Designing a minibinder against Chromobacterium Hfq

The target is Hfq from Chromobacterium, an RNA chaperone that helps small regulatory RNAs pair with messenger RNAs. The site lies mainly along a strand, with nearby loops and a short helical stretch.

Target sequence: MQNHTQAGQHRFKGHDAVLARAQDAKKEIALRLMDGTYVSGVIVARDRYTISLRAPSKGVWIYYKSAICGFSVAE

Starting binder, 87 residues: NSGELKKVIFKKRIEAKSEEELFEKVKEEMRKIHKKFPNAAIGAFLEEIDKGIVDLELSILIPDVKELKKFLRKEYPEVIEEIKEEN

Computed backbone of the complex, before any changes:
Amino acid sequence: MQNHTQAGQHRFKGHDAVLARAQDAKKEIALRLMDGTYVSGVIVARDRYTISLRAPSKGVWIYYKSAICGFSVAE
Amino acid sequence: NSGELKKVIFKKRIEAKSEEELFEKVKEEMRKIHKKFPNAAIGAFLEEIDKGIVDLELSILIPDVKELKKFLRKEYPEVIEEIKEEN
């Protein structure tokens, strides 16, 4: 529900299409987290509440969307 | 409550036969915490250490770490020593 509503967090408003395109293109993204740190990787899964990234050099990150302040798509 | 966020690190080893099962198990753990603490910012890092054996590290940002630690100790008594607070 949150992915398609205007009442979602301002950092995800209208962004689901961008994330879907980045996932389809296998582009690396960087997530800025609420603690000021970054995690990066390629999106391997998305659902209503979470985004999952495979890191280029190791494991997998799974973050609640509410833990994310913003994102950027490489190139 | 909503002013200062503190980070709690919770570590657990899990088993899964597929990536789909792994994500489901991890999301269930995250959902348990989110349901009790809806204002928590929750993230997870997963690293496979052997075939089907994965180390889970949960990072939870929350203003009231006392209640979170109490919940985690009750819910996961076998991993109490893995619960850390950021300094």
């Amino acid at each position: 529900m949150q992915n398609h509503t205007q009442a979602g967090q301002h950092r995800f408003k209208g962004h689901d299409a961008v994330l879907a395109r980045a996932q389809d293109a296998k582009k690396e993204i960087a997530l800025r987290l609420m603690d000021g740190t970054y995690v990066s990787g390629v999106i391997v899964a998305r659902d209503r509440y979470t985004i999952s990234l495979r890191a280029p050099s190791k494991g997998v990150w799974i973050y609640y969307k509410s833990a994310i302040c913003g994102f950027s798509v490489a190139e | 409550n909503s002013g200062e966020l503190k980070k709690v690190i919770f570590k657990k080893r899990i088993e899964a036969k597929s990536e789909e099962e792994l994500f489901e198990k991890v999301k269930e753990e995250m959902r348990k915490i989110h349901k009790k603490f809806p204002n928590a910012a929750i993230g997870a890092f997963l690293e496979e250490i052997d075939k089907g054996i994965v180390d889970l590290e949960l990072s939870i940002l929350i203003p009231d770490v006392k209640e979170l630690k109490k919940f985690l100790r009750k819910e996961y008594p076998e991993v109490i020593e893995e619960i850390k607070e950021e300094n």

The binder's second strand pairs with the target's strand at V60, I62 and Y64, while its first helix and other strands meet the surrounding surface. Every structure and outcome here comes from comparing computed models, and none has been measured. Each variant is built on the running best, initially the starting design, and all mutations are in the binder.

Problem: Is K7V predicted to improve binding to the target?

Solution: No, it makes predicted binding far worse. K7, on the binder's first strand, forms a salt bridge with target D35. Valine is short and uncharged, so it cannot replace that interaction, and the model no longer places the binder with confidence. The mutation is dropped.

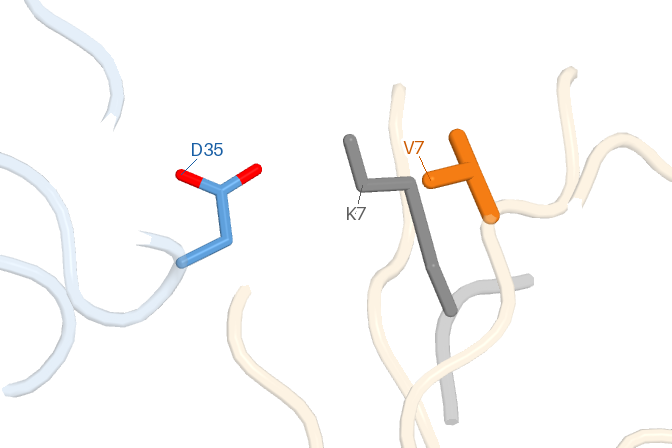
K7V beside target D35, with the old side chain in gray, the new one in orange and target residues in blue. These views use one predicted model apiece and draw its polar contacts as dashes; a bond that most other predictions lack is treated as absent in the text.

Problem: Is the A41F/G43L variant expected to be a stronger or weaker binder than the running best?

Solution: Much weaker, with no reliable binding mode predicted. Both positions lie on the binder's second strand, where A41 rests against target A67 and G43 grazes target I62 and Y63. Bulky side chains may hold the paired strands apart, although the blame cannot be assigned to either mutation alone. Neither is kept.

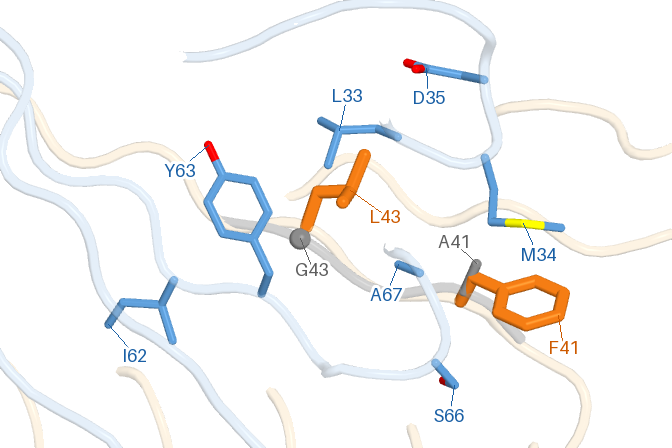
A41F/G43L near target L33, M34, D35, I62, Y63, S66 and A67.

Problem: Would the F23N variant be expected to outcompete the running best for the target?

Solution: No, it would plausibly lose by a wide margin. From the binder's first helix, F23 covers a hydrophobic patch formed by target V44, A45, V60 and I62. Asparagine is smaller and polar, probably a poor cover for that surface, and the modelled complex becomes uncertain. F23 stays.

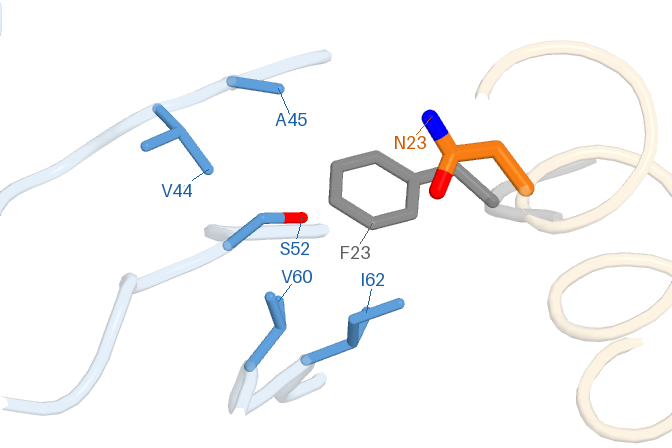
F23N with target V44, A45, S52, V60 and I62.

Problem: Does A41G improve predicted binding?

Solution: Yes. Alanine on the binder's second strand sat against target A67, whereas glycine only brushes A67 and M34. Binder F23 also loses touch with target V44, so the contacts do not explain the gain. Removing the methyl group may let the strand settle more comfortably. This variant becomes the running best.

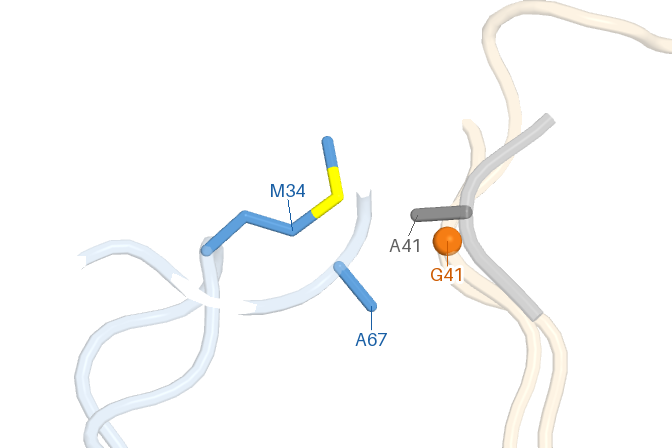
A41G beside target M34 and A67.

Problem: Is the N39A variant modelled as a stronger or weaker binder than the running best?

Solution: Neither, it is about on par. Binder position 39 sits in a loop and makes only glancing contact with target M34, whether it holds asparagine or alanine. The amide seems to contribute little, and the running best is unchanged.

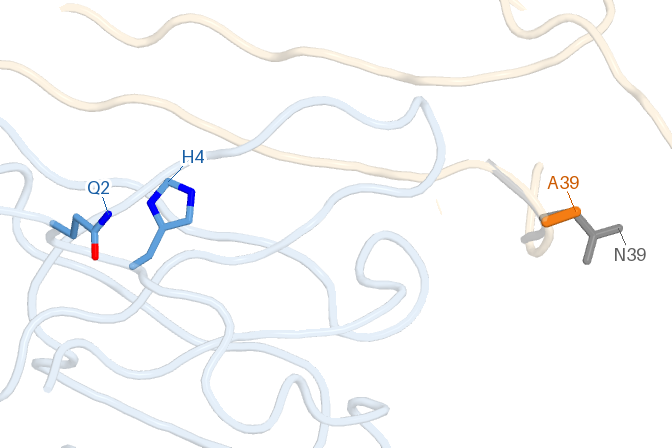
N39A with target Q2 and H4.

Problem: Would the H34M/A44K variant outcompete the running best in the prediction?

Solution: No, it would plausibly lose heavily, and the model finds no convincing placement for it. H34, on the binder's first helix, leans against target Y64, while A44, on the second strand, shares a backbone hydrogen bond with target I62. A long, charged lysine may fit badly amid the strand pairing, but the methionine could also contribute. Both are discarded.

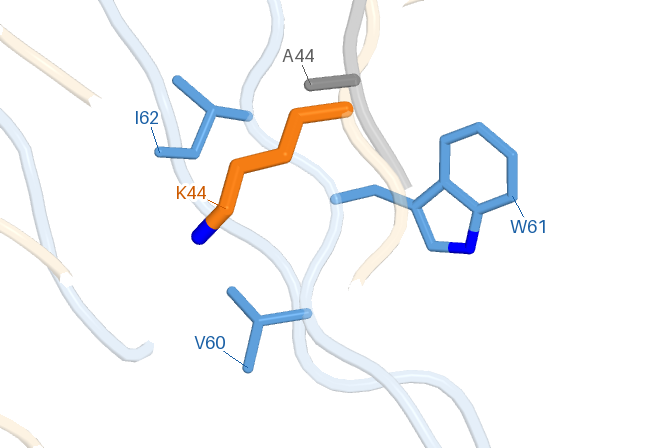
The A44K mutation of this pair, with target V60, W61 and I62.

Problem: Is F45M expected to improve binding?

Solution: No, predicted binding is far worse. F45, on the binder's second strand, spreads across target G59, V60 and W61, and methionine retains only W61. A new hydrogen bond from the backbone of binder A40 to target S66 does not make up the difference. A broad, rigid ring apparently suits this surface better than a flexible chain, so F45 stays.

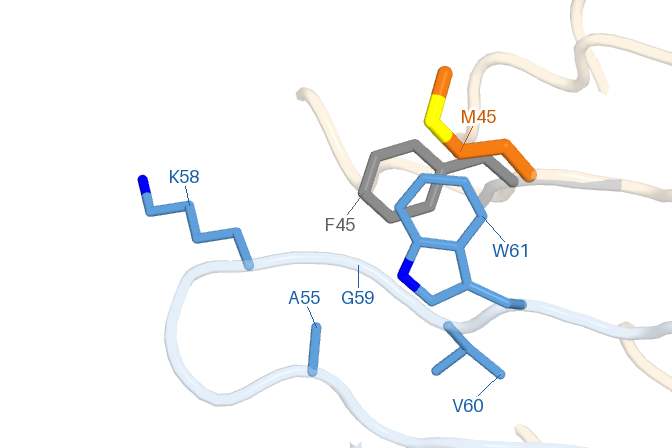
F45M with target A55, K58, G59, V60 and W61.

Problem: Is the F23L variant predicted to bind more strongly or more weakly than the running best?

Solution: Much more weakly. In the running best, this helix position lies against target V60 and I62, but leucine scarcely reaches I62 and loses V60. Taken with F23N, this suggests that hydrophobicity alone is insufficient and that the patch needs the reach of the phenyl ring. Leucine is rejected.

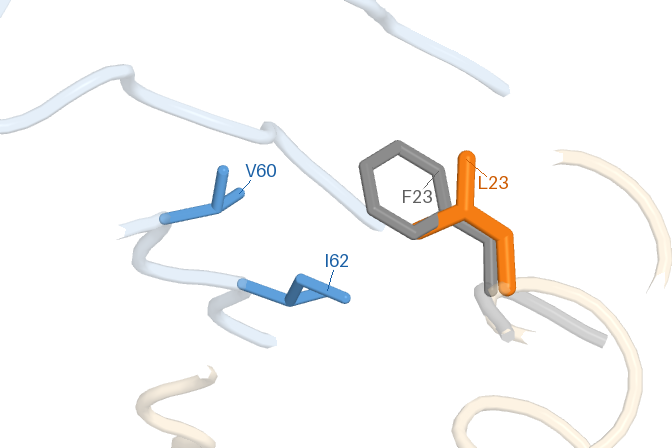
F23L facing target V60 and I62.

Problem: Would the L61F variant be expected to outcompete the running best?

Solution: No, plausibly it would lose. L61, on the binder's third strand, nestles against target M34 and D35. Phenylalanine keeps these contacts and adds target A67, so a loss of contact is not the explanation. The ring may simply be an awkward shape for this space, and it is not carried forward.

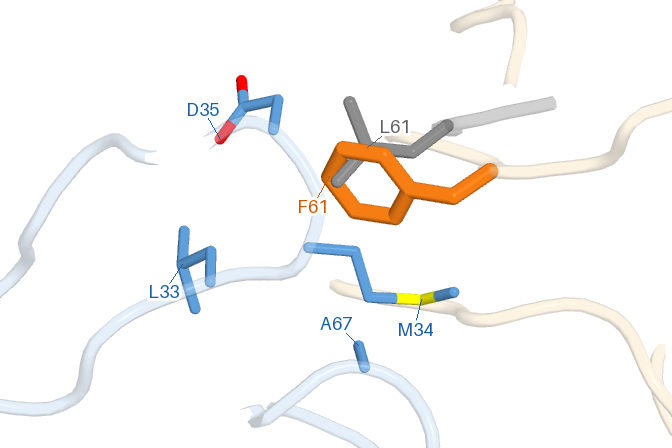
L61F with target L33, M34, D35 and A67.

Problem: Does L5F/I42L improve modelled binding?

Solution: No, it makes it worse. On the binder's first strand, L5 touches target M34 and D35, while phenylalanine touches only M34. On the second strand, leucine at 42 preserves the backbone hydrogen bond to target Y64 and also presses against that residue. The lost D35 contact could matter, as could leucine's lower preference for strands, but the effects cannot be separated. The pair is dropped.

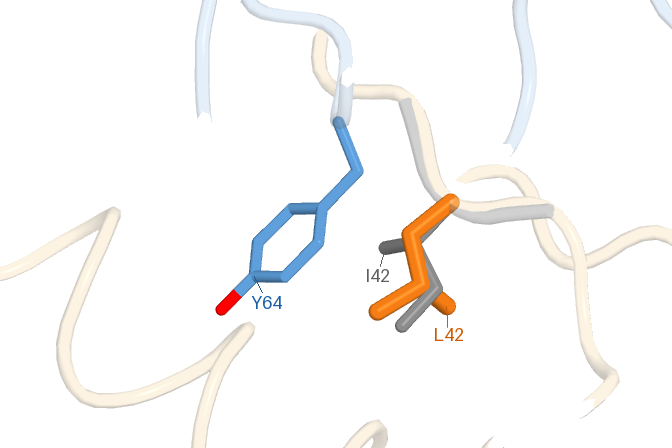
The I42L mutation of this pair, beside target Y64.

Problem: Is the K7Q variant expected to be a stronger or weaker binder than the running best?

Solution: Much weaker. Glutamine is long and polar but neutral, and the first strand's salt bridge to target D35 gives way to no lasting contact. The backbone of binder A40 gains a hydrogen bond to target S66, without rescuing the variant. Together with K7V, this points to the positive charge as the important feature. K7 stays.

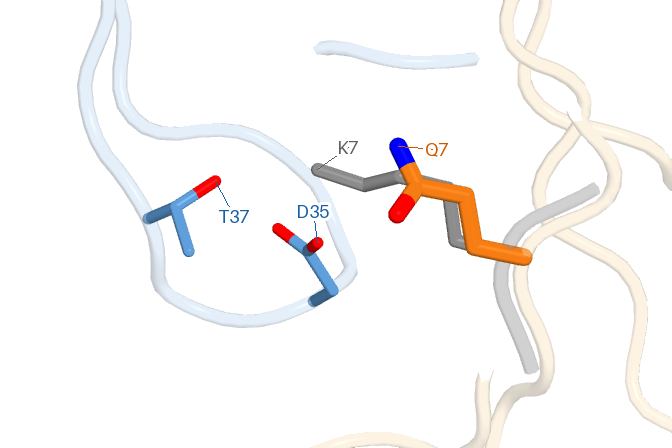
K7Q near target D35 and T37.

Problem: Would the I42V variant outcompete the running best, according to the model?

Solution: Yes, plausibly it would. This second-strand position makes the same backbone hydrogen bond to target Y64 before and after, so the contacts offer no explanation. Valine keeps the beta branching that suits a strand while shedding a carbon, which may ease the local fit. I42V joins A41G in the running best.

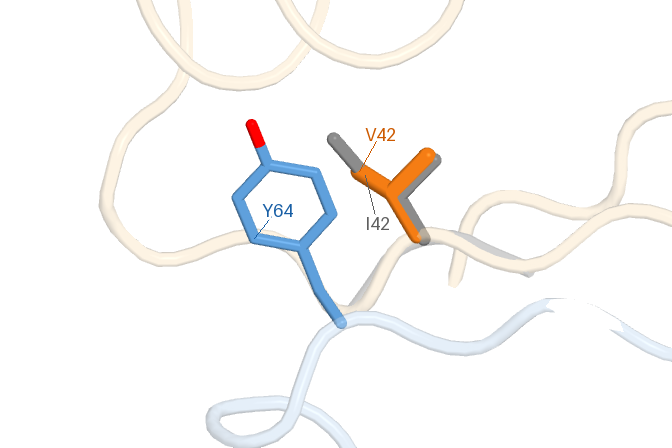
I42V beside target Y64.

Problem: Is L46V/L61I predicted to improve binding?

Solution: Yes. On the binder's second strand, valine at 46 keeps the backbone hydrogen bond and side-chain contact with target V60, though it gives up I62. On the third strand, isoleucine at 61 holds target M34 and D35 and adds L33. Binder K7 also gains a hydrogen bond to target T37. Both new residues are beta-branched and may steady their strands, but neither can be credited alone. Both enter the running best.

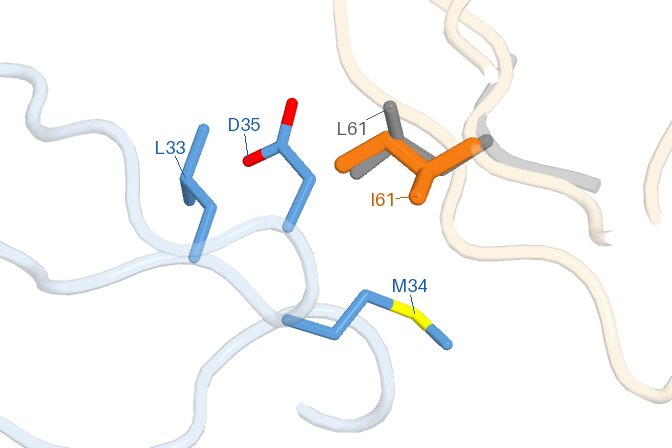
The L61I mutation of this pair, with target L33, M34 and D35.

Problem: Is the G43W variant modelled as a stronger or weaker binder than the running best?

Solution: Much weaker. Glycine on the second strand only skims target I62 and Y63, whereas tryptophan contacts target L33, D35, W61, Y63 and A67. Meanwhile, binder K7 loses its hydrogen bond to target T37, binder M30 loses target Y63, and binder I61 loses target L33. The large ring seems to wedge its neighbours away, in keeping with the earlier variant containing G43L. G43 stays.

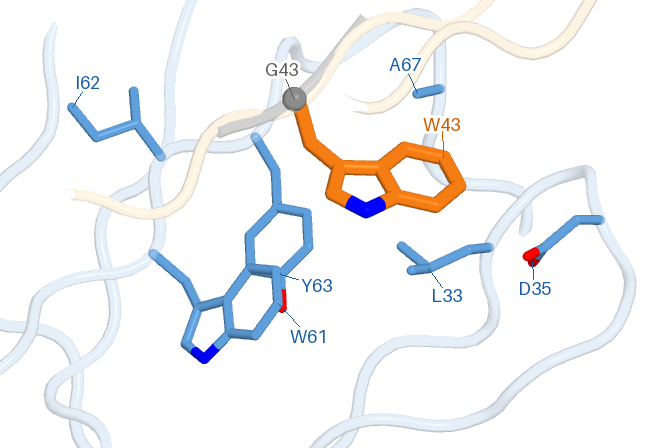
G43W among target L33, D35, W61, I62, Y63 and A67.

Problem: Would the H34K variant be expected to outcompete the running best?

Solution: Plausibly not; they look evenly matched. Lysine on the first helix preserves histidine's contact with target Y64 and adds a hydrogen bond to target S66. That bond may gain little because it competes with water and restrains a flexible side chain. H34 is retained.

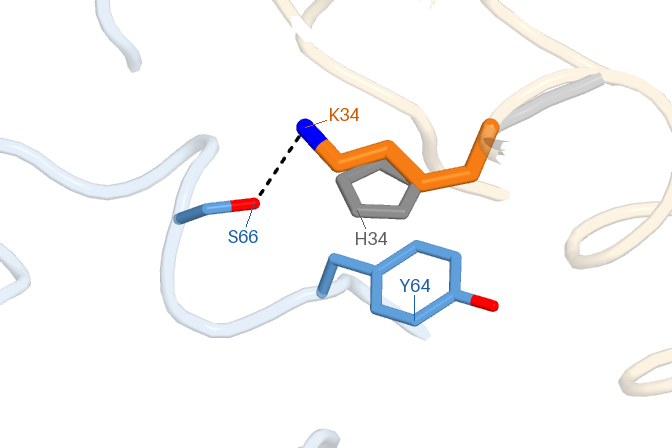
H34K with target Y64 and S66.

Problem: Does V54Y improve predicted binding?

Solution: No, it is roughly neutral. Binder position 54 is on the third strand, and neither valine nor tyrosine makes sustained contact with the target. The added ring appears to have nothing to engage, so the running best stands.

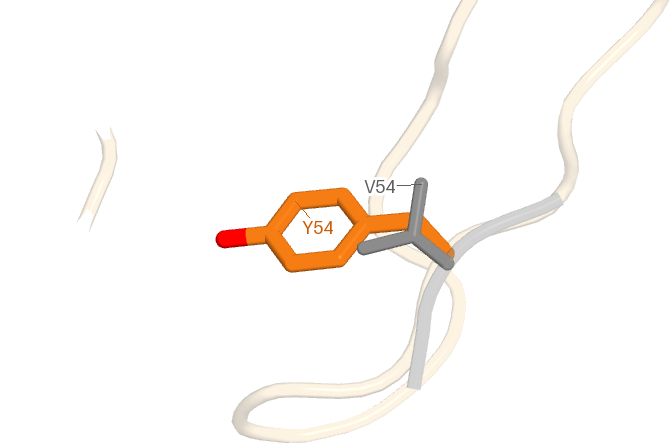
V54Y, with no target residue close enough to be drawn.

The best design overall is A41G/I42V/L46V/L61I. It is predicted to bind far better than the starting design, and its interface is modelled with confidence.

Final sequence: NSGELKKVIFKKRIEAKSEEELFEKVKEEMRKIHKKFPNAGVGAFVEEIDKGIVDLELSIIIPDVKELKKFLRKEYPEVIEEIKEEN

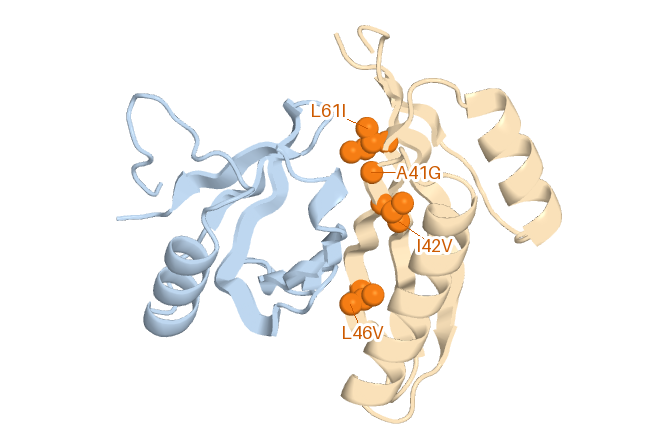
The final complex, with the target in pale blue, the binder in pale orange and side chains that differ from the start as orange spheres.

The predictions favor a binder that pairs closely with the target's strand, with the backbones of binder V42, A44 and V46 bonding to target Y64, I62 and V60. Along that binder strand they favor glycine at 41 and 43 and a compact, beta-branched residue at 42. Valine at 46 and isoleucine at 61 are favored as a pair, with I61 and L5 meeting the target around M34 and D35.

The models also favor phenylalanine at binder 23, over target V60 and I62, and at binder 45, over target G59, V60 and W61, along with a positive charge at binder 7 facing target D35. Binder V26 and M30 add hydrophobic cover for target I62, and binder K27 forms a salt bridge with target D47, though these positions were not varied. Binder positions 34, 39 and 54 each tolerate a substitution without predicted gain.

The predictions argue against neutralizing K7, trading either phenylalanine for a smaller or more flexible side chain, and placing a bulky ring at 43 or 61, even when that ring touches more of the target.